Computed mutational analysis of a nanobody against a ricin B lectin domain-containing protein

Target, a ricin B lectin domain-containing protein from Actinomycetes: MESWYPQQAAVRIVNRNSGLELGVAGASPDFGGAVVQQSADSSVNHQWQLVAAENGYYKIFNRNSGLVLGINGASTAAGATALQWGDTLTADHLWRVVDAGGGYRKLVNKNSGLVLGVKDGSKTSGAATLQWNDTGTLDHQWSLVQVG

Starting binder, a nanobody of 125 residues: QVQLVESGGGSVQAGGSLRLSCAASGTISSIDLMGWFRQAPGKEREGVAALKTGDGSTMYADSVKGRFTVSLDNAKNTVYLQMNSLKPEDTALYYCAAWGRRRKGSVVISTVDYWGQGTQVTVSA

The two are predicted to dock like this:
Amino acid sequence: MESWYPQQAAVRIVNRNSGLELGVAGASPDFGGAVVQQSADSSVNHQWQLVAAENGYYKIFNRNSGLVLGINGASTAAGATALQWGDTLTADHLWRVVDAGGGYRKLVNKNSGLVLGVKDGSKTSGAATLQWNDTGTLDHQWSLVQVG
Amino acid sequence: QVQLVESGGGSVQAGGSLRLSCAASGTISSIDLMGWFRQAPGKEREGVAALKTGDGSTMYADSVKGRFTVSLDNAKNTVYLQMNSLKPEDTALYYCAAWGRRRKGSVVISTVDYWGQGTQVTVSA
């Protein structure tokens, strides 16, 4: 039951470990822009639209660029970095929003089965995001905060 | 306004090769990503390969990695899909697609801006 996040709902995606917001490095509008955690701001670069797809998955679009959250090279490997891309309808653009307790969520990539996390569990602004095996660590957990 | 015209489809036996072409015309300087999709009978359309025109970065669906190659000839404004080691499951209508340049703060979800008409690829056992 994923009706909690209506189609085209806009959210900030906040890392449980760092308190930092998911965004695109340099507010890049370009295909391939790196998805990172960043200090909070009011920009649309830190706002993401969740668009319902079939079978309970979502596409997650950056409001600055209109591009979809995906995984570099559509890789299934742990450690592959997250980026924004054109929506090529590949499975790496599909995410399941899974309860992690305490109002937090895991974002599980359909292509790999891996969760979105932050490289090395970093608390630093600008740190890369990637997919990784779910280790239960706080950097794999996110608060989806509706933009008001 | 961009027009995309595919060619190079046809019938081939498993293990064979085909090269698809997509000639682009019109205001092509505004195009930053080009790629290929396919739709098999009874299946949803799926992405196959994409190429970023500015730096040549590519992305491939897992099902075609190592067998298909996307490339761009800037002089001819033509993107190619070289398909090797073809399998019956590659049988589909193949479409060329193009995405326009993105601008900061657009807030509009990016979708494919231009589609070709499709070219049929049939791979027999």
């Amino acid at each position: 039951m994923e009706s909690w996040y209506p189609q085209q709902a806009a959210v900030r995606i906040v890392n449980r470990n760092s308190g930092l917001e998911l965004g695109v490095a340099g507010a890049s509008p370009d295909f391939g822009g790196a998805v990172v955690q960043q200090s909070a701001d009011s920009s649309v670069n830190h706002q993401w639209q969740l668009v319902a797809a079939e079978n309970g998955y979502y596409k997650i679009f950056n409001r600055n660029s209109g591009l979809v959250l995906g995984i570099n090279g559509a890789s299934t490997a742990a450690g592959a970095t997250a980026l924004q891309w054109g929506d090529t309808l590949t499975a790496d653009h599909l995410w399941r929003v899974v309860d992690a307790g305490g109002g937090y969520r895991k974002l599980v990539n359909k292509n790999s089965g891996l969760v979105l996390g932050v490289k090395d569990g970093s608390k630093t602004s600008g740190a890369a995001t990637l997919q990784w095996n779910d280790t239960g660590t706080l950097d794999h957990q996110w608060s989806l905060v509706q933009v008001g | 306004q961009v027009q995309l015209v595919e060619s190079g489809g046809g019938s081939v036996q498993a293990g064979g090769s085909l090269r698809l072409s997509c000639a682009a015309s019109g205001t092509i300087s505004s195009i930053d990503l080009m790629g290929w999709f396919r739709q098999a009978p009874g299946k949803e359309r799926e992405g196959v390969a994409a190429l970023k025109t500015g730096d040549g970065s590519t992305m491939y669906a897992d099902s075609v990695k190592g067998r298909f190659t996307v490339s761009l000839d800037n002089a001819k404004n033509t993107v190619y899909l070289q398909m090797n080691s073809l399998k019956p499951e590659d049988t589909a209508l193949y479409y060329c697609a193009a995405w326009g340049r993105r601008r900061k703060g657009s807030v509009v979800i990016s979708t494919v801006d231009y589609w070709g008409q499709g070219t049929q690829v049939t791979v027999s056992a």

Both chains are numbered sequentially from the first residue shown, so nanobody positions do not follow an antibody numbering scheme. The structures and the binding outcomes described here were all computed from models of the two proteins together; none was measured.

Ricin B lectin domains are generally carbohydrate-binding folds. In the starting model, the nanobody covered an aromatic and loop-rich face of the target. Binder L33, in CDR1, packed on target F31 and W85, and its neighbor D32 also lay against F31. In CDR2, K52 hydrogen-bonded to the backbone of F31, while M59 packed on G73, A74 and W85. Binder W99, at the start of CDR3, sat on F31, G86 and T88. The rest of CDR3 ran along target residues 63 to 66: G105, S106, V107 and S110 all made backbone-to-backbone hydrogen bonds there, and R102 reached P29, F31, L67 and the backbone of S65. Framework residues F37, G47 and K65 added contacts at the edges.

1. The first variant carried G105P/S106Y/V107P in CDR3. G105 and S106 paired with target N64 through their backbones, and V107 paired with R63 while packing on V44 and R63. Against the best design so far, here the starting design, the variant was predicted to lose heavily on affinity, and the starting design was kept. The model gave no reliable placement for the new residues. Proline has no backbone N–H to offer a hydrogen bond, so the two prolines probably disrupted the pairing, although the share due to S106Y cannot be separated.

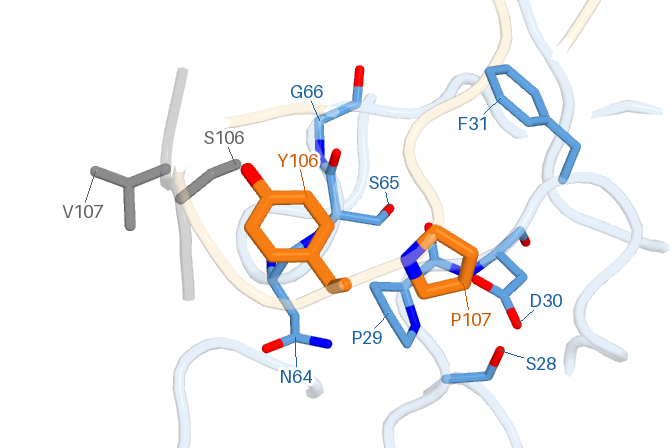
G105P/S106Y/V107P variant laid onto the earlier pose, showing S106Y and V107P near target N64, S65 and G66 (old side chains gray, new ones orange, target blue). These views use one predicted model apiece and draw its polar contacts as dashes; some don't hold up in repeat predictions, and the text doesn't count them.

2. The next variant carried K104R alone. K104 packed on target P29 at the tip of CDR3. Under K104R, predicted affinity for the target went down sharply, and lysine was retained. No dependable contacts were modeled for the arginine. Both side chains are positively charged, so net charge does not explain the loss; the broader head group of arginine may have fitted less well, but this remains uncertain.

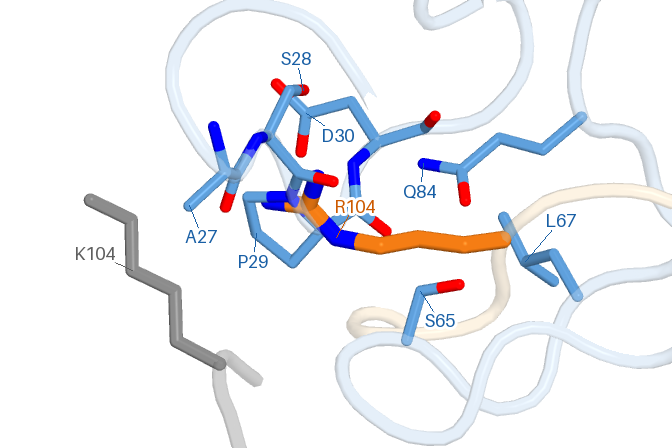
K104R laid onto the earlier pose, with target residues A27, P29 and S65 among those drawn.

3. The third variant carried S106V. S106 held target N64 by a backbone-to-backbone hydrogen bond, with its small polar side chain beside the same loop. In the S106V variant, the bond with the target was predicted to be far weaker than in the best design so far, so serine stayed. The modeled interface was too uncertain to read contacts from. Valine replaces a hydroxyl with a bulkier, nonpolar group, which probably suits this polar stretch of backbone poorly.

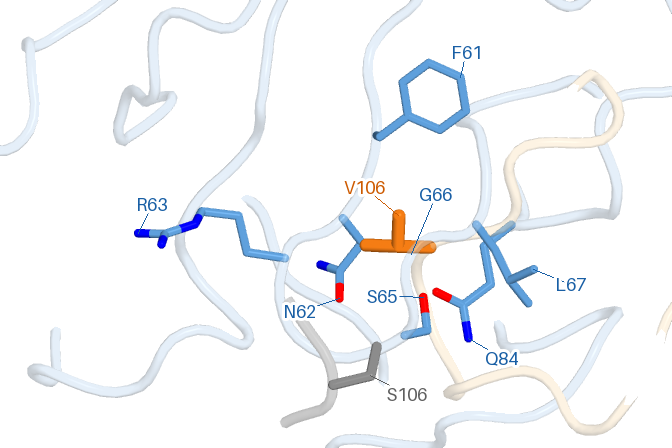
S106V laid onto the earlier pose, with target residues R63, S65 and G66 among those drawn.

4. The fourth variant carried S110V. S110 packed on target G66 and paired with it backbone to backbone. S110V rendered the binder much less potent at binding the target, by prediction, and was not carried forward. The valine could not be placed with confidence. A likely reason is size: a branched side chain needs more room than serine beside G66.

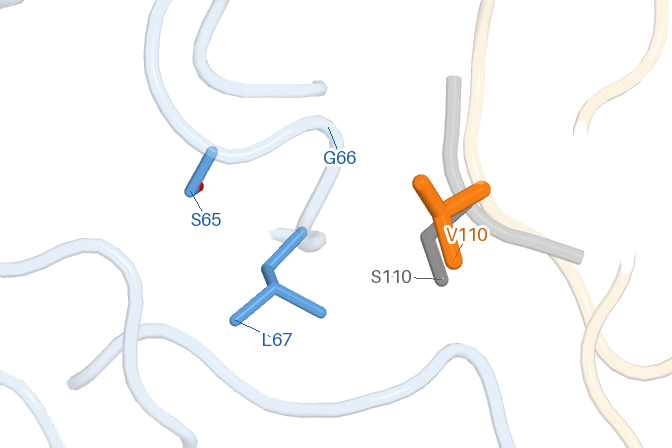
S110V beside target S65, G66 and L67.

5. This variant combined R103S/V107H/S110A. R103 made only slight contact with target P29, N64 and S65; V107 packed on V44 and R63 and paired with the R63 backbone; S110 packed on G66 and paired with its backbone. The interaction between the target and the R103S/V107H/S110A variant was predicted to benefit plainly, and all three mutations were carried forward. S103 still made only slight contact, H107 kept V44 and the backbone pairing but no longer packed on R63, and A110 kept both of its contacts with G66. These small changes do not explain the gain, and the three mutations were not tested apart.

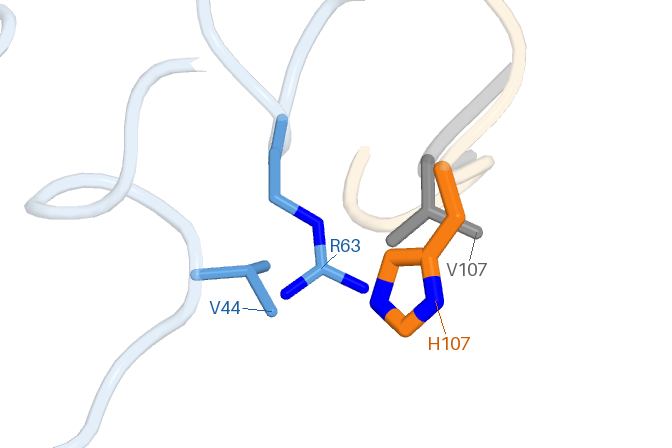
V107H near target V44 and R63.

6. The next variant carried G100R/G105S/A110L. G100 lay lightly against target F31, G105 hydrogen-bonded through its backbone to both the backbone and the side chain of N64, and A110 sat against G66. The variant was built from the best design so far. Toward the target, it was predicted to be much the weaker binder, and none of its mutations was kept. No trustworthy contacts emerged for the three new residues. Leucine at 110 again put a larger side chain beside G66, which may have contributed, but the mutations were not separated.

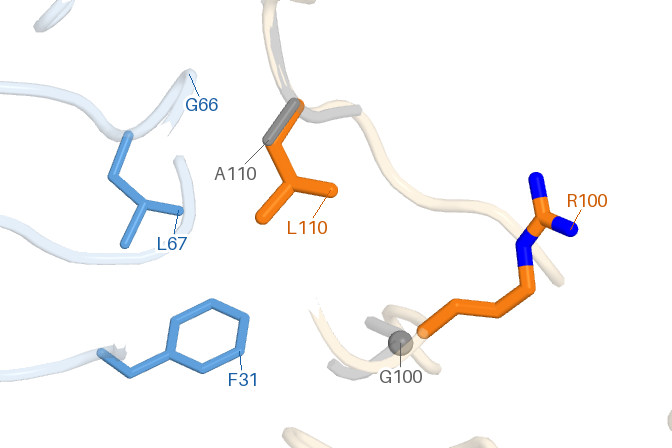
G100R and A110L near target F31, G66 and L67.

7. This variant carried S106I. S106 was still paired with target N64 through the backbone. Against the best design so far, the S106I variant was predicted to lose on affinity, by a plain rather than a large margin, and serine remained. The backbone hydrogen bond to N64 survived in the model, so the loss probably lies with the side chain: isoleucine is bulky and nonpolar, and cannot hydrogen-bond as serine can.

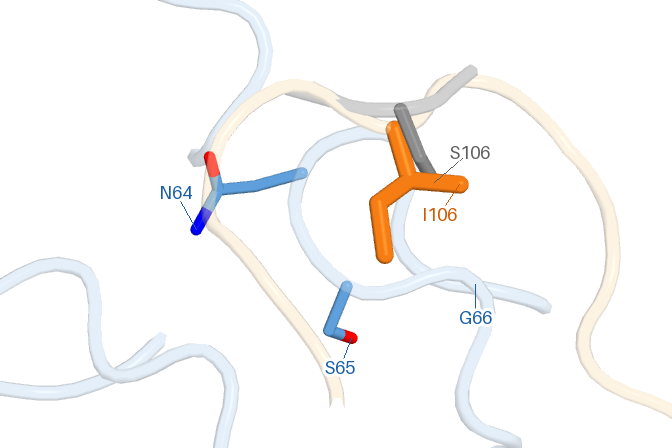
S106I near target N64, S65 and G66.

8. The mutation here was A50S, in CDR2. A50 made slight contact with target W85 and T88. Under A50S, predicted affinity for the target went up plainly, and S50 was carried forward. The serine hydrogen-bonded to W85, and nearby M59 also packed on N72 and L83. The added hydroxyl, a polar group small enough for the space, is the likely source of the gain.

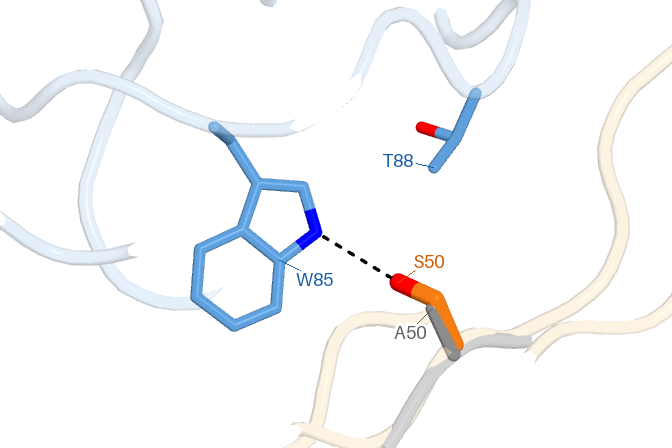
A50S near target W85 and T88.

9. This variant joined T58L/R102Y/G105Y. T58 made slight contact with target G73; R102 packed on P29, F31 and L67 and hydrogen-bonded to the S65 backbone; G105 held N64 through its own backbone. In the T58L/R102Y/G105Y variant, the bond with the target was predicted to be far weaker than in the best design so far, which was retained. No firm contacts could be assigned to the new residues. Losing the long, charged side chain of R102 and adding bulk at G105 are both plausible causes, but the model cannot divide the loss between them and T58L.

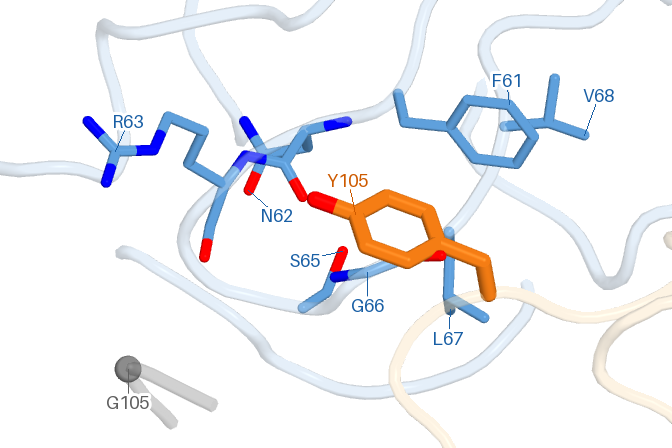
G105Y laid onto the earlier pose, with target residues R63, S65 and G66 among those drawn.

10. The next variant carried S50K. S50 hydrogen-bonded to target W85. S50K was predicted to render the binder much less potent at binding the target, and serine was kept. The position of the lysine was not resolved reliably. Its side chain is far longer than that of serine and carries a charge, so it was probably too large for a place where alanine and serine had both been accommodated.

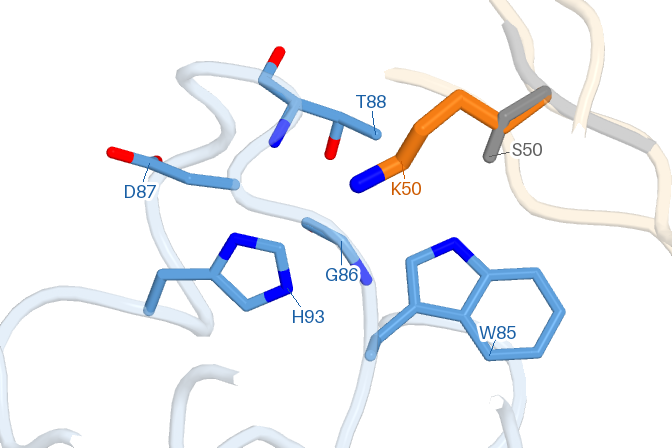
S50K laid onto the earlier pose, with target residues W85, G86 and T88 among those drawn.

11. This variant combined M59Y/K104R/D113S. M59 packed on target N72, G73, L83 and W85, K104 packed on P29, and D113 had no steady contact. The interaction between the target and the M59Y/K104R/D113S variant was predicted to suffer plainly, and the mutations were dropped. Y59 nonetheless hydrogen-bonded to D92, H93 and the I71 backbone, and packed on G73, A74, W85, D92 and H93. R104 packed on A27 and P29 and hydrogen-bonded to the backbone of G26 and A27. Richer contacts did not bring a better prediction, and the contacts do not show why. K104R had also lost when made alone in the starting design.

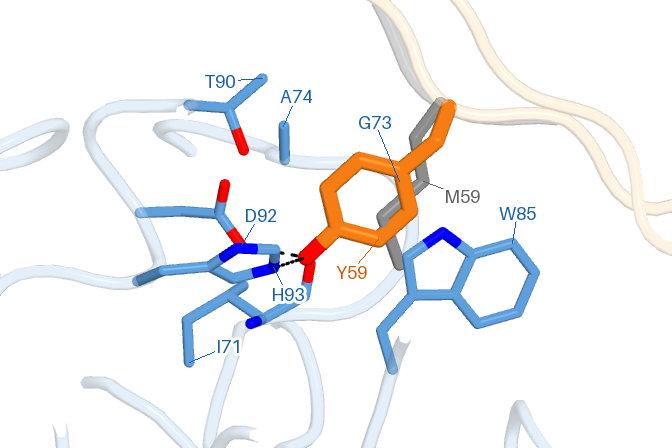
M59Y near target G73, W85, D92 and H93.

12. This variant carried L33T/R102Y/G105D. L33 packed on target F31 and W85, R102 on P29, F31 and L67 with a hydrogen bond to the S65 backbone, and G105 bonded to N64 through its backbone. The variant was built from the best design so far. Toward the target, it was predicted to be much the weaker binder, and the earlier design stood. The new residues had no well-defined placement. Threonine offers less nonpolar surface than leucine to the two aromatic residues, which may be part of the loss.

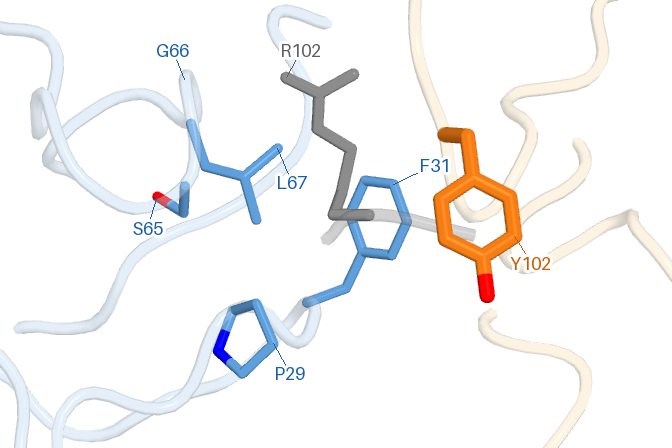
R102Y laid onto the earlier pose, with target residues P29, F31, S65 and L67 among those drawn.

13. The next variant carried L33F/R102I/S106W. L33 packed on target F31 and W85, R102 reached P29, F31, L67 and the S65 backbone, and S106 paired with the N64 backbone. Against the best design so far, the L33F/R102I/S106W variant was predicted to lose on affinity by a wide margin, and it was set aside. Its contacts could not be modeled with confidence. Isoleucine cannot replace the hydrogen bond made by the R102 side chain, a likely contributor among three untested parts.

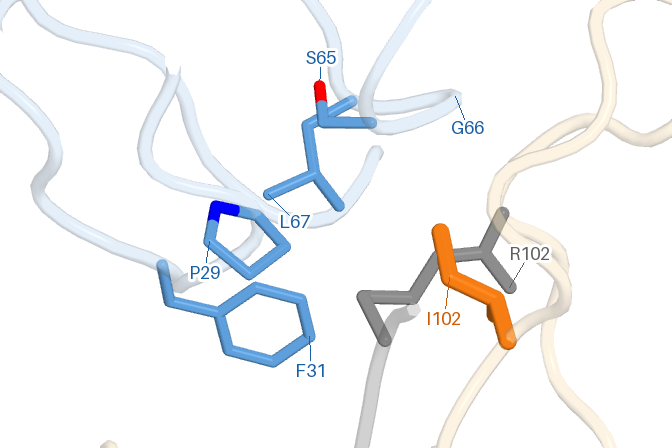
R102I near target P29, F31, S65 and L67.

14. This variant joined D32T/L33Y/I109L. D32 packed on target F31 but lay close to D30, which carries the same negative charge; L33 packed on F31 and W85; I109 packed on F61. Under D32T/L33Y/I109L, predicted affinity for the target went down sharply, and no mutation was retained. The model offered no secure contacts for comparison. Removing the like charge at position 32 did not rescue the combination; the larger, more polar tyrosine at 33 may have fitted poorly, but this is not isolated.

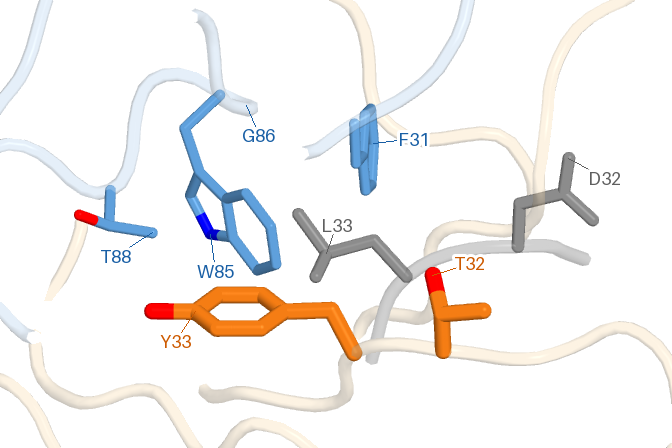
D32T and L33Y near target F31, W85, G86 and T88.

15. The mutation here was H107Y. H107 packed on target V44 and paired with the R63 backbone. In the H107Y variant, the bond with the target was predicted to be far weaker than in the best design so far, and histidine stayed. The tyrosine had no reliable modeled position. Tyrosine is larger than histidine, so crowding is possible, though the model cannot confirm it.

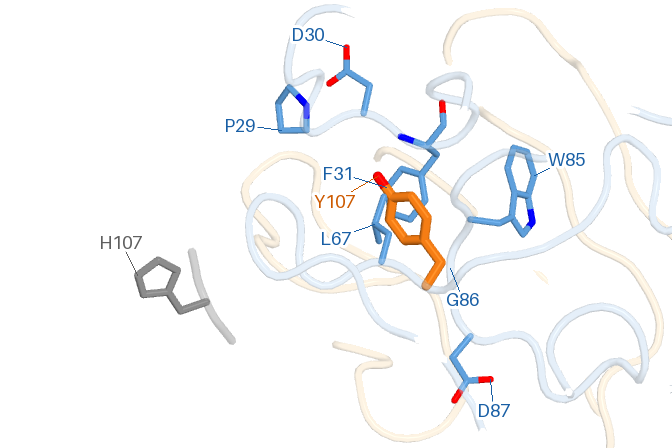
H107Y laid onto the earlier pose, with target residues P29, F31 and W85 among those drawn.

16. This variant carried D32R/G100S/G105N. D32 packed on target F31 near the like charge of D30, G100 made slight contact with F31, and G105 hydrogen-bonded through its backbone to the backbone and side chain of N64. D32R/G100S/G105N was predicted to render the binder plainly more potent at binding the target, and all three mutations were carried forward. R32 formed a salt bridge with D30 and packed on D30 and F31. S100 still made slight contact with F31, and N105 kept both hydrogen bonds to N64. Elsewhere, K52 gained a salt bridge with D30, and the S106 side chain gained hydrogen bonds to the backbone of N64 and G66. Replacing a repulsive charge with an attractive one is the likeliest contribution, though the three mutations were not separated.

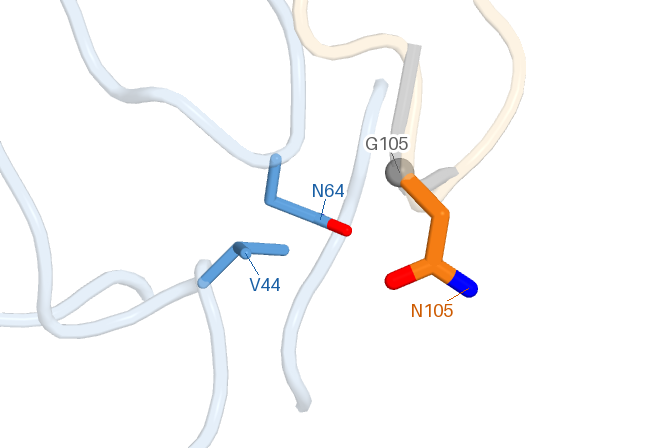
G105N near target V44 and N64.

17. This variant carried A110T. A110 paired with target G66 through the backbone. The interaction between the target and the A110T variant was predicted to suffer plainly, and alanine was kept. T110 preserved that pairing, added a side-chain hydrogen bond to the G66 backbone, and packed on G66 and L67. K104 also packed on N64, and I109 on Q49. However, R102 lost its hydrogen bond to the S65 backbone, and H107 no longer packed on V44. The larger threonine may have cost more in neighboring contacts than it added.

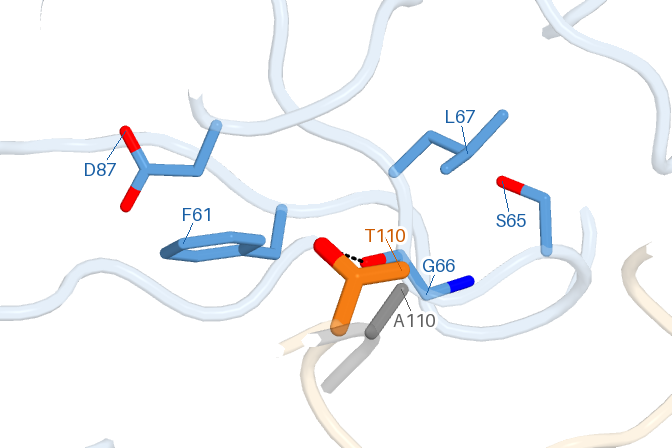
A110T near target F61, S65, G66 and L67.

The best design overall was the D32R/G100S/G105N variant, which also retained A50S and R103S/V107H/S110A. It was predicted to bind far better than the starting design, with a confidently modeled interface.

Final binder: QVQLVESGGGSVQAGGSLRLSCAASGTISSIRLMGWFRQAPGKEREGVASLKTGDGSTMYADSVKGRFTVSLDNAKNTVYLQMNSLKPEDTALYYCAAWSRRSKNSHVIATVDYWGQGTQVTVSA

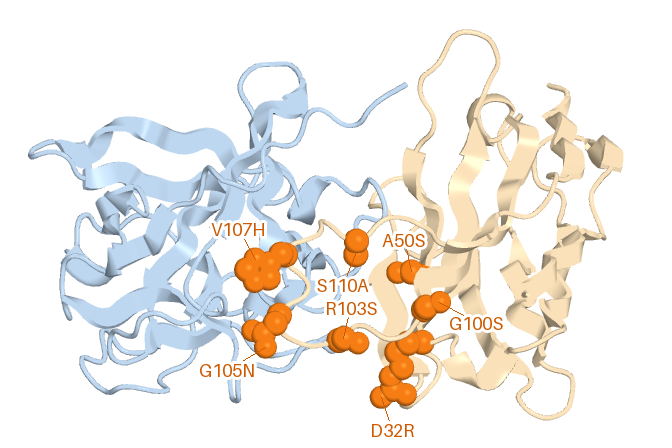
The whole final complex, with the target pale blue, the binder pale orange, and the side chains that differ from the starting design shown as orange spheres.

What this target wants from a binder

The predictions favored a positive charge facing target D30. Arginine at binder position 32, supported by K52, met this need, whereas aspartate placed like charges together. Threonine at 32 appeared only in a losing combination, so its own effect is unknown.

Around target F31 and W85, the predictions favored nonpolar contact from L33, with W99 also on F31 and M59 also on W85. Threonine, phenylalanine and tyrosine at 33 all occurred in losing combinations, which supports leucine without proving it. At position 50, a small polar serine was favored over alanine, and lysine fared much worse.

Along target residues 63 to 66, the CDR3 backbone carries much of the interface, so its hydrogen bonds are worth protecting and proline is a risk. Serine at 106 was favored over valine and isoleucine, each tested alone. Position 110 favored alanine: valine lost heavily against serine, and threonine lost against alanine. Histidine at 107 belonged to a winning combination and was favored over tyrosine. Asparagine at 105 was also part of a winning combination, but its own effect was not isolated.

R102 is best left as a long, positively charged side chain, since both tyrosine and isoleucine appeared only in losing combinations. Lysine was favored at 104, even over arginine. Finally, more contacts did not guarantee a better prediction: M59Y/K104R/D113S and A110T both added contacts and still lost.